Designing a small binder for a fish galectin

The site on this galectin from Oryzias poses a mixed chemical problem. Its strands offer backbone groups that need hydrogen-bond partners, while oily side chains lie close to charged ones. A binder has to cover the oily surface without leaving polar groups stranded. Every structure and binding verdict here comes from computation, and none from experiment.

Target sequence: MAPNMVIQNMPFKVGQTVAIAGTNTPNAANFSVNIGHNDENYALHLNPRFDACGQRNTIVCNSLEKGCWKEEVFPGGFGFFKGKNFKIIIKLTCGGFLITLPDGFQFTFPNRLHSDEYSYFCFVGDVSIRSVEIY

Starting binder, a 66-residue miniprotein: MIKLKVEVKRYENPNQVIFTLSLKFGDKNGKIIITFNGVKSEEEFEKRKKEWEKVLKRYLKKLEKK

The predicted pose of the binder on its target:
Amino acid sequence: MAPNMVIQNMPFKVGQTVAIAGTNTPNAANFSVNIGHNDENYALHLNPRFDACGQRNTIVCNSLEKGCWKEEVFPGGFGFFKGKNFKIIIKLTCGGFLITLPDGFQFTFPNRLHSDEYSYFCFVGDVSIRSVEIY
Amino acid sequence: MIKLKVEVKRYENPNQVIFTLSLKFGDKNGKIIITFNGVKSEEEFEKRKKEWEKVLKRYLKKLEKK
Repeated sequence: MAPNMVIQNMPFKVGQTVAIAGTNTPNAANFSVNIGHNDENYALHLNPRFDACGQRNTIVCNSLEKGCWKEEVFPGGFGFFKGKNFKIIIKLTCGGFLITLPDGFQFTFPNRLHSDEYSYFCFVGDVSIRSVEIY
Repeated sequence: MIKLKVEVKRYENPNQVIFTLSLKFGDKNGKIIITFNGVKSEEEFEKRKKEWEKVLKRYLKKLEKK
């Protein structure tokens, strides 16, 4: 599926936090937030699934490395609602991504690409993004 | 000093809107590009443009403050 929205050349560095605010569509099946170098290299693929790929209300995380998906991680939590606004908070550290879901559930995902900076964002699926703020 | 210019372009492909932000930082130049797919009406295009011009301007202000 092609991205709804792509941001290129916006630096997100170790030590920074990004706040992503958006809205899920009324009949959302799933969406993803992707952070990396380009469309073949995602350091973070964050995929909330309302009802998709045989999973319901499940968070799936992965990396995309030279066009190849790697090992999926199922951190738990969810915190998204069809047709409702959300805010996701992601801090980048040397060790990985500290992710805070809208309900406050937190988990980490390893920095598998080992970069101290990523500048590519894309957003796919049943979502409309209102803001992306790095601080 | 960051020199800031915000440009919005609509391509002949009616499903794409590109926001171009050109940054100059000392002797360096950068360009942030935002692409929207699936824009289906002039009304939706103007809404997206207005929203994301504000987002980019806030981002630029934060860069100017260091």

In the starting model, the binder's third strand pairs with the target backbone at N4, V6 and Q8, and its helix lies across the target's I129 to E133. Each mutant is compared with the baseline, the best design so far. Edits are always in the binder, and target residues are identified as such.

1. What does F36→M/R58→Y do, with one edit in the third strand and one in the helix? Prediction: The mutant ranks worse. Methionine still rests against target M5, as phenylalanine did. Tyrosine touches target E133 but cannot replace arginine's salt bridge. Losing that charge pair is a plausible cost, although the edits are not tested separately.

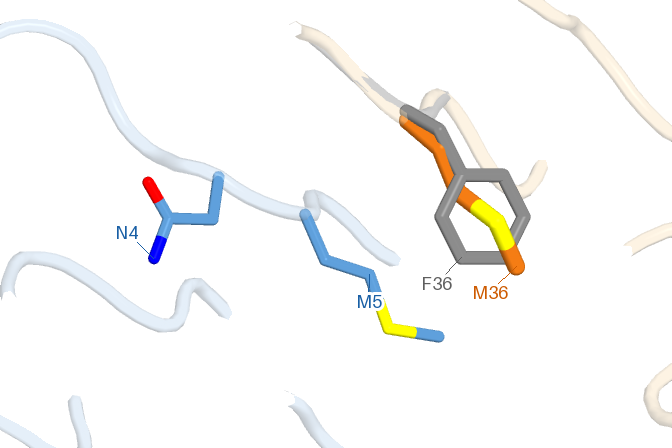
F36→M beside target N4 and M5; close-ups show old side chains in gray, new ones in orange and target residues in blue. Dashes in these pictures mark polar contacts in a single prediction; the text counts only contacts that most of the models share.

2. How does T35→R/F36→I/Y59→K fare? Prediction: It comes out far behind. In the baseline, T35 pairs its backbone with target V6, F36 touches target M5, and the helix's Y59 covers target M10. The mutant cannot be placed on the target with confidence, so its contacts are unknown. Adding two charges and removing two aromatic rings near oily residues may be too disruptive.

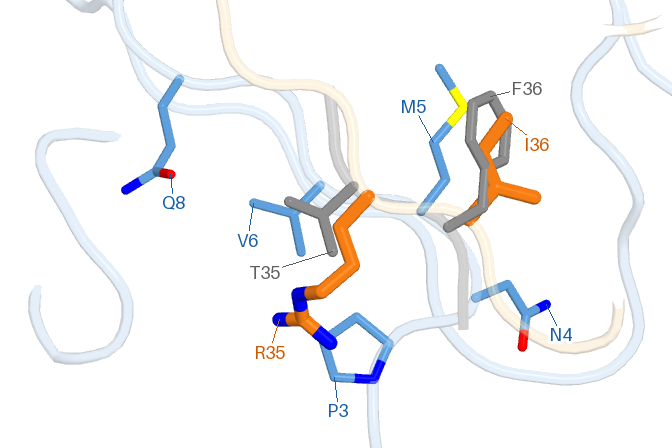
T35→R and F36→I, with target P3, N4, M5, V6 and Q8.

3. What follows from G30→I/K62→R, in the third strand and the helix? Prediction: The mutant scores above the baseline and replaces it. Position 30 has no lasting target contact before or after, and arginine keeps lysine's salt bridge to target E133. Arginine's broad charged group may suit the carboxylate better, or isoleucine may steady the strand, but the contacts do not decide between these ideas.

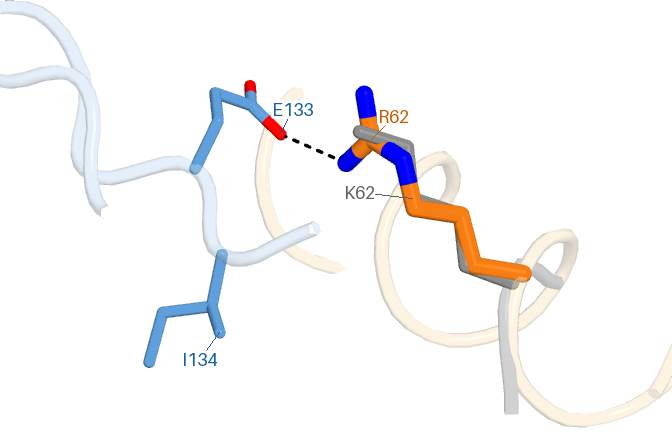
K62→R near target E133 and I134.

4. How do the third-strand edits T35→I/F36→L compare? Prediction: Predicted affinity rises, and both are carried forward. Isoleucine keeps the backbone pairing with target V6 and adds a nonpolar contact with it, which threonine lacked. Leucine takes over phenylalanine's contact with target M5. Nearby, N37 settles against target N4, while I34 loses touch with target M5. Better oily coverage of the target strand is a reasonable explanation, with credit going to the pair.

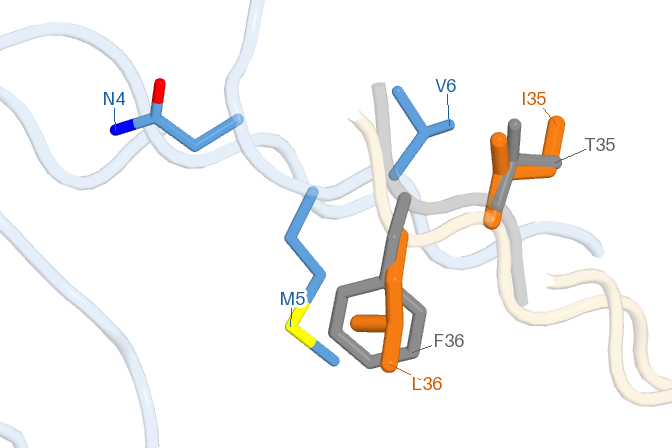
T35→I and F36→L alongside target N4, M5 and V6.

5. What happens with P14→K/K31→D/E51→R? Prediction: This mutant ranks better and becomes the baseline. Loop position 14 stays clear of the target, and D31 keeps the backbone hydrogen bond to target N9. In the helix, E51 only grazed target R130, whereas R51 lies against it despite their shared positive charge. R48 loses a hydrogen bond to the backbone of target I129. Arginines can stack, which may offset their repulsion, but these contacts do not clearly explain the gain.

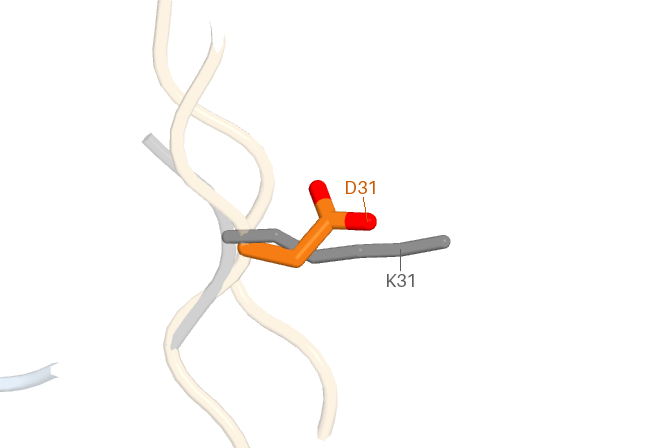
K31→D, with no target residue near enough to draw.

6. Where does R10→K/D31→L leave the design? Prediction: It scores far below the baseline. Position 10, in the first strand, makes no sustained target contact with either side chain. Leucine keeps the backbone bond from position 31 to target N9. The contacts leave this large drop unexplained.

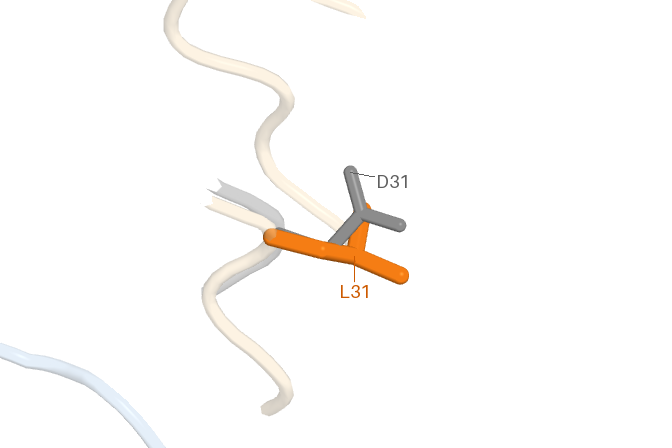
D31→L, with no target residue within drawing range.

7. What is the effect of L36→Q/W52→V, in the third strand and the helix? Prediction: Predicted affinity falls sharply. W52 spans target M5 and the stretch from I129 to V132, whereas the much smaller valine holds no contact. Polar glutamine only brushes target N4 and M5, giving up leucine's closer fit to M5. N37 also loses its snug fit against target N4, and Y59 leaves target M10. The two edits probably hollow out the interface's hydrophobic center.

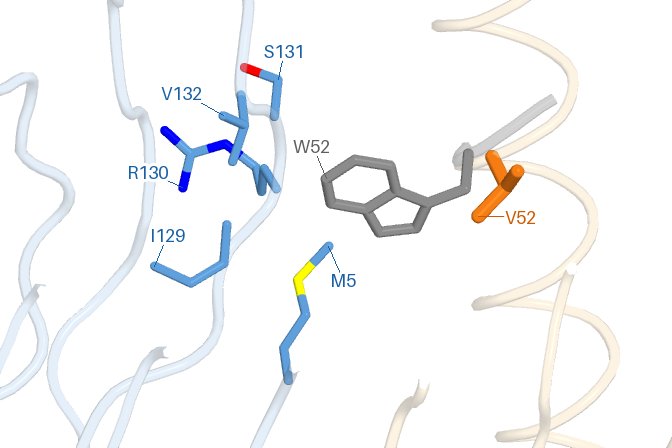
W52→V, with target M5, I129, R130, S131 and V132.

8. How does I2→L/V6→A/R48→L rank? Prediction: Far worse than the baseline. Binder positions 2 and 6, in the first strand, have no regular target contact before or after. In the helix, leucine loses R48's faint touch on target S128. R62 gains contact with target E133, but W52 slips off target V132 and N37 loosens against target N4. The first-strand edits may disturb the fold that positions the interface, especially since alanine is smaller than valine and favors strands less.

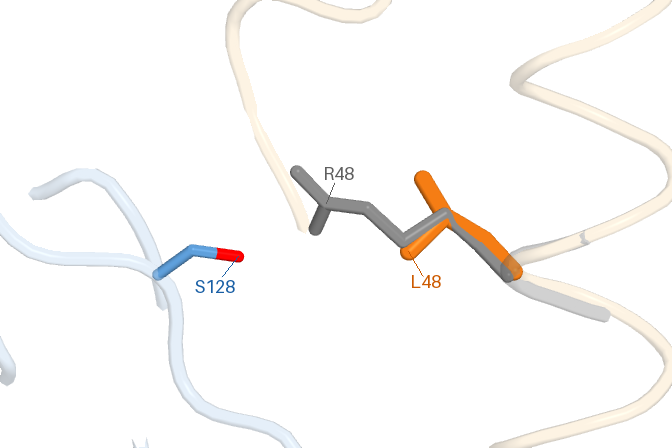
R48→L near target S128.

9. What about I33→T/R48→L? Prediction: The mutant comes out about level, so the baseline stays. In the third strand, threonine preserves the backbone pairing with target Q8 and adds another hydrogen bond to it. L48 again makes no lasting contact, and N37 loosens against target N4. The extra bond brings no net gain in this pairing. R48→L looks tolerable here, which points toward the first-strand edits in mutant 8.

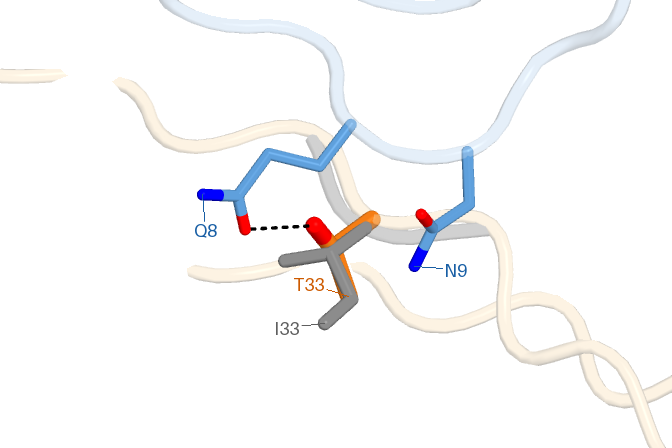
I33→T beside target Q8 and N9.

10. What comes of I34→A/I35→L, midway along the third strand? Prediction: Predicted affinity decreases. I34 sits against target I7, but alanine only skims target M5, V6 and I7. L35 keeps the backbone pairing with target V6 yet loses the side-chain contact. R48 gains a hydrogen bond to target S128. Thinner nonpolar contact along the strand probably outweighs that addition.

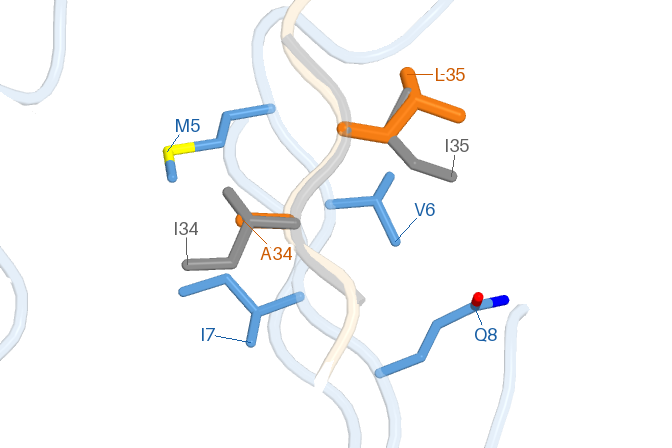
I34→A and I35→L, with target M5, V6, I7 and Q8.

11. How does the design respond to I30→H/R51→Y? Prediction: It comes out behind. I30 hardly reaches target N9, while histidine lies against it and hydrogen-bonds to its backbone. Tyrosine keeps contact with target R130 and removes the like-charge pairing. Both changes look helpful on paper, so the contacts do not account for the loss.

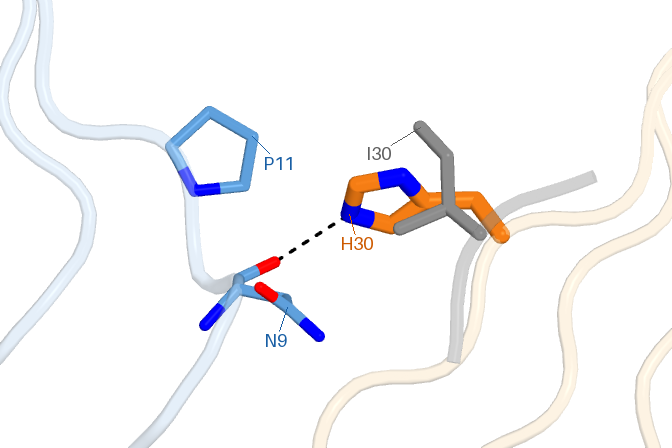
I30→H near target N9 and P11.

12. What does E7→K/I33→T/K47→E change? Prediction: The ranking is essentially unchanged, and the baseline stands. The charge reversals, in the first strand and the helix, involve no persistent target contact. T33 keeps the backbone pairing with target Q8, this time without the extra bond. R51 trades its like-charge approach for hydrogen bonds to the backbone of target I129 and R130. Once more, new hydrogen bonds bring no overall advantage.

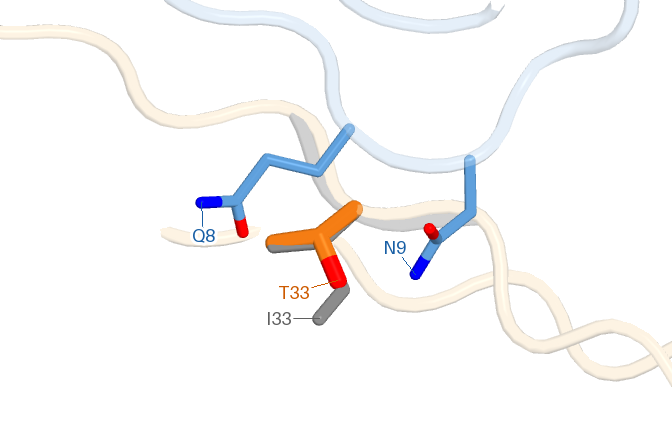
I33→T with target Q8 and N9.

13. And how does E7→K/N15→Y/I33→T perform? Prediction: It falls far behind. T33 still pairs with target Q8, and positions 7 and 15 remain off the interface. The previous mutant tolerates the two shared edits, so suspicion falls on N15→Y in the second strand, although K47→E is also absent here. An effect on the binder's fold is possible, but the contacts show no cause.

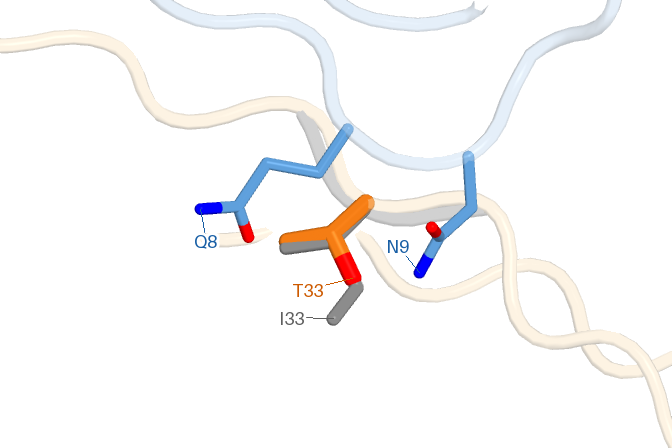
I33→T next to target Q8 and N9.

14. What results from D31→L/R58→K? Prediction: The mutant scores below the baseline. L31 keeps the backbone bond to target N9, and K58 keeps the salt bridge to target E133 while nestling against it. No lost contact explains the result. Both mutants carrying D31→L rank worse, which hints that this position prefers a polar side chain, though neither isolates the edit.

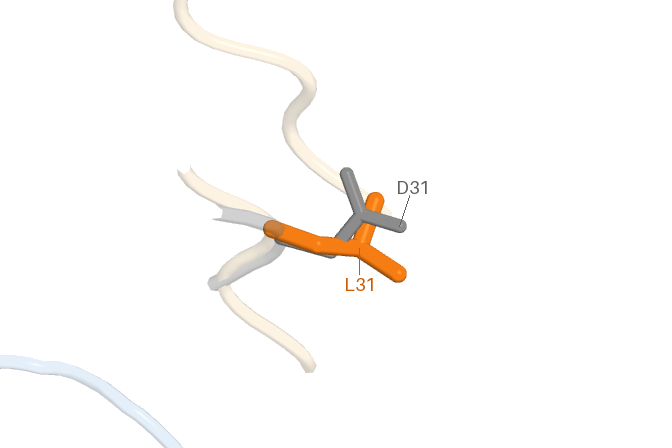
D31→L, with no target residue close enough to show.

15. How does L36→V/N37→V, at the end of the third strand, turn out? Prediction: It ranks worse. The shorter V36 makes only glancing contact with target N4 and M5. V37 keeps both backbone pairing and side-chain contact with target N4, but lacks asparagine's hydrogen bond to the backbone of target P3. I35 also loses its side-chain contact with target V6. Shorter reach and a missing polar group could each contribute.

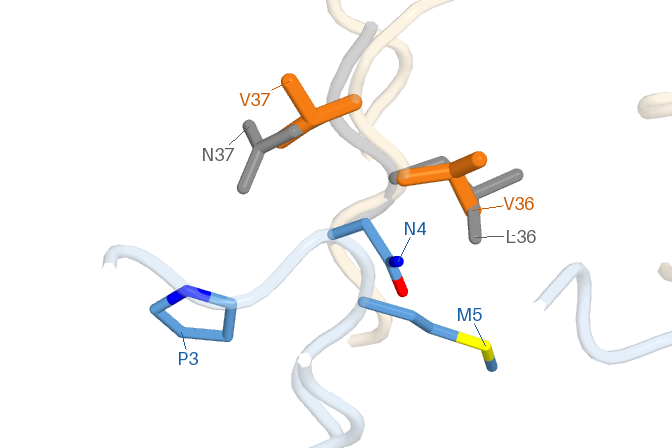
L36→V and N37→V beside target P3, N4 and M5.

16. What does I32→H/L36→M do in the same strand? Prediction: Predicted affinity drops steeply. Histidine retains isoleucine's contact with target M10, and also touches target N9 and hydrogen-bonds to its backbone. M36 still meets target M5, but I35 and N37 lose their close fit to target V6 and N4. A polar ring beside methionine, or a flexible replacement for leucine, may unsettle the strand.

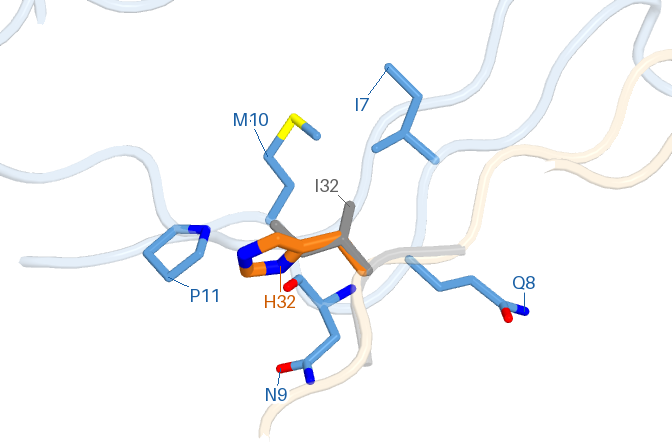
I32→H with target I7, Q8, N9, M10 and P11.

The best design overall is mutant 5, which carries P14→K/G30→I/K31→D/T35→I/F36→L/E51→R/K62→R. It ranks far better than the start, and its predicted interface is confident.

Final sequence: MIKLKVEVKRYENKNQVIFTLSLKFGDKNIDIIIILNGVKSEEEFEKRKKRWEKVLKRYLKRLEKK

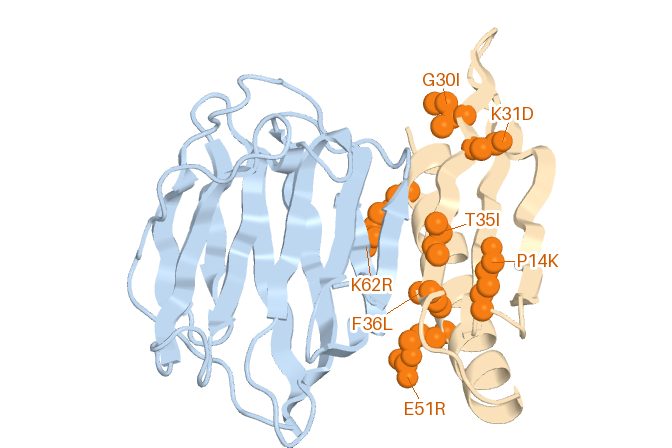
The final complex, with the target in pale blue, the binder in pale orange and side chains that differ from the start as orange spheres.

What does this target want from a binder? The predictions favor a strand that pairs through binder positions 33, 35 and 37 with the backbone of target Q8, V6 and N4. Aliphatic side chains suit that strand: I32 against target M10, I34 against I7, I35 against V6 and L36 against M5. Polar D31 and N37 flank them, and threonine can be tolerated at 33.

On the helix, the predictions favor the large W52 ring over target M5 and I129 to V132, with V55 against target S131 and Y59 against target M10. Positive R58 and R62 pair with target E133, and R51 is accommodated beside target R130.

The models argue against shrinking the central hydrophobic side chains or making them polar, and against treating an added hydrogen bond as a sure gain. Positions away from the interface also need care, since large predicted losses can come with little change in contacts. Because every mutant combines edits, these preferences for individual positions remain inferences.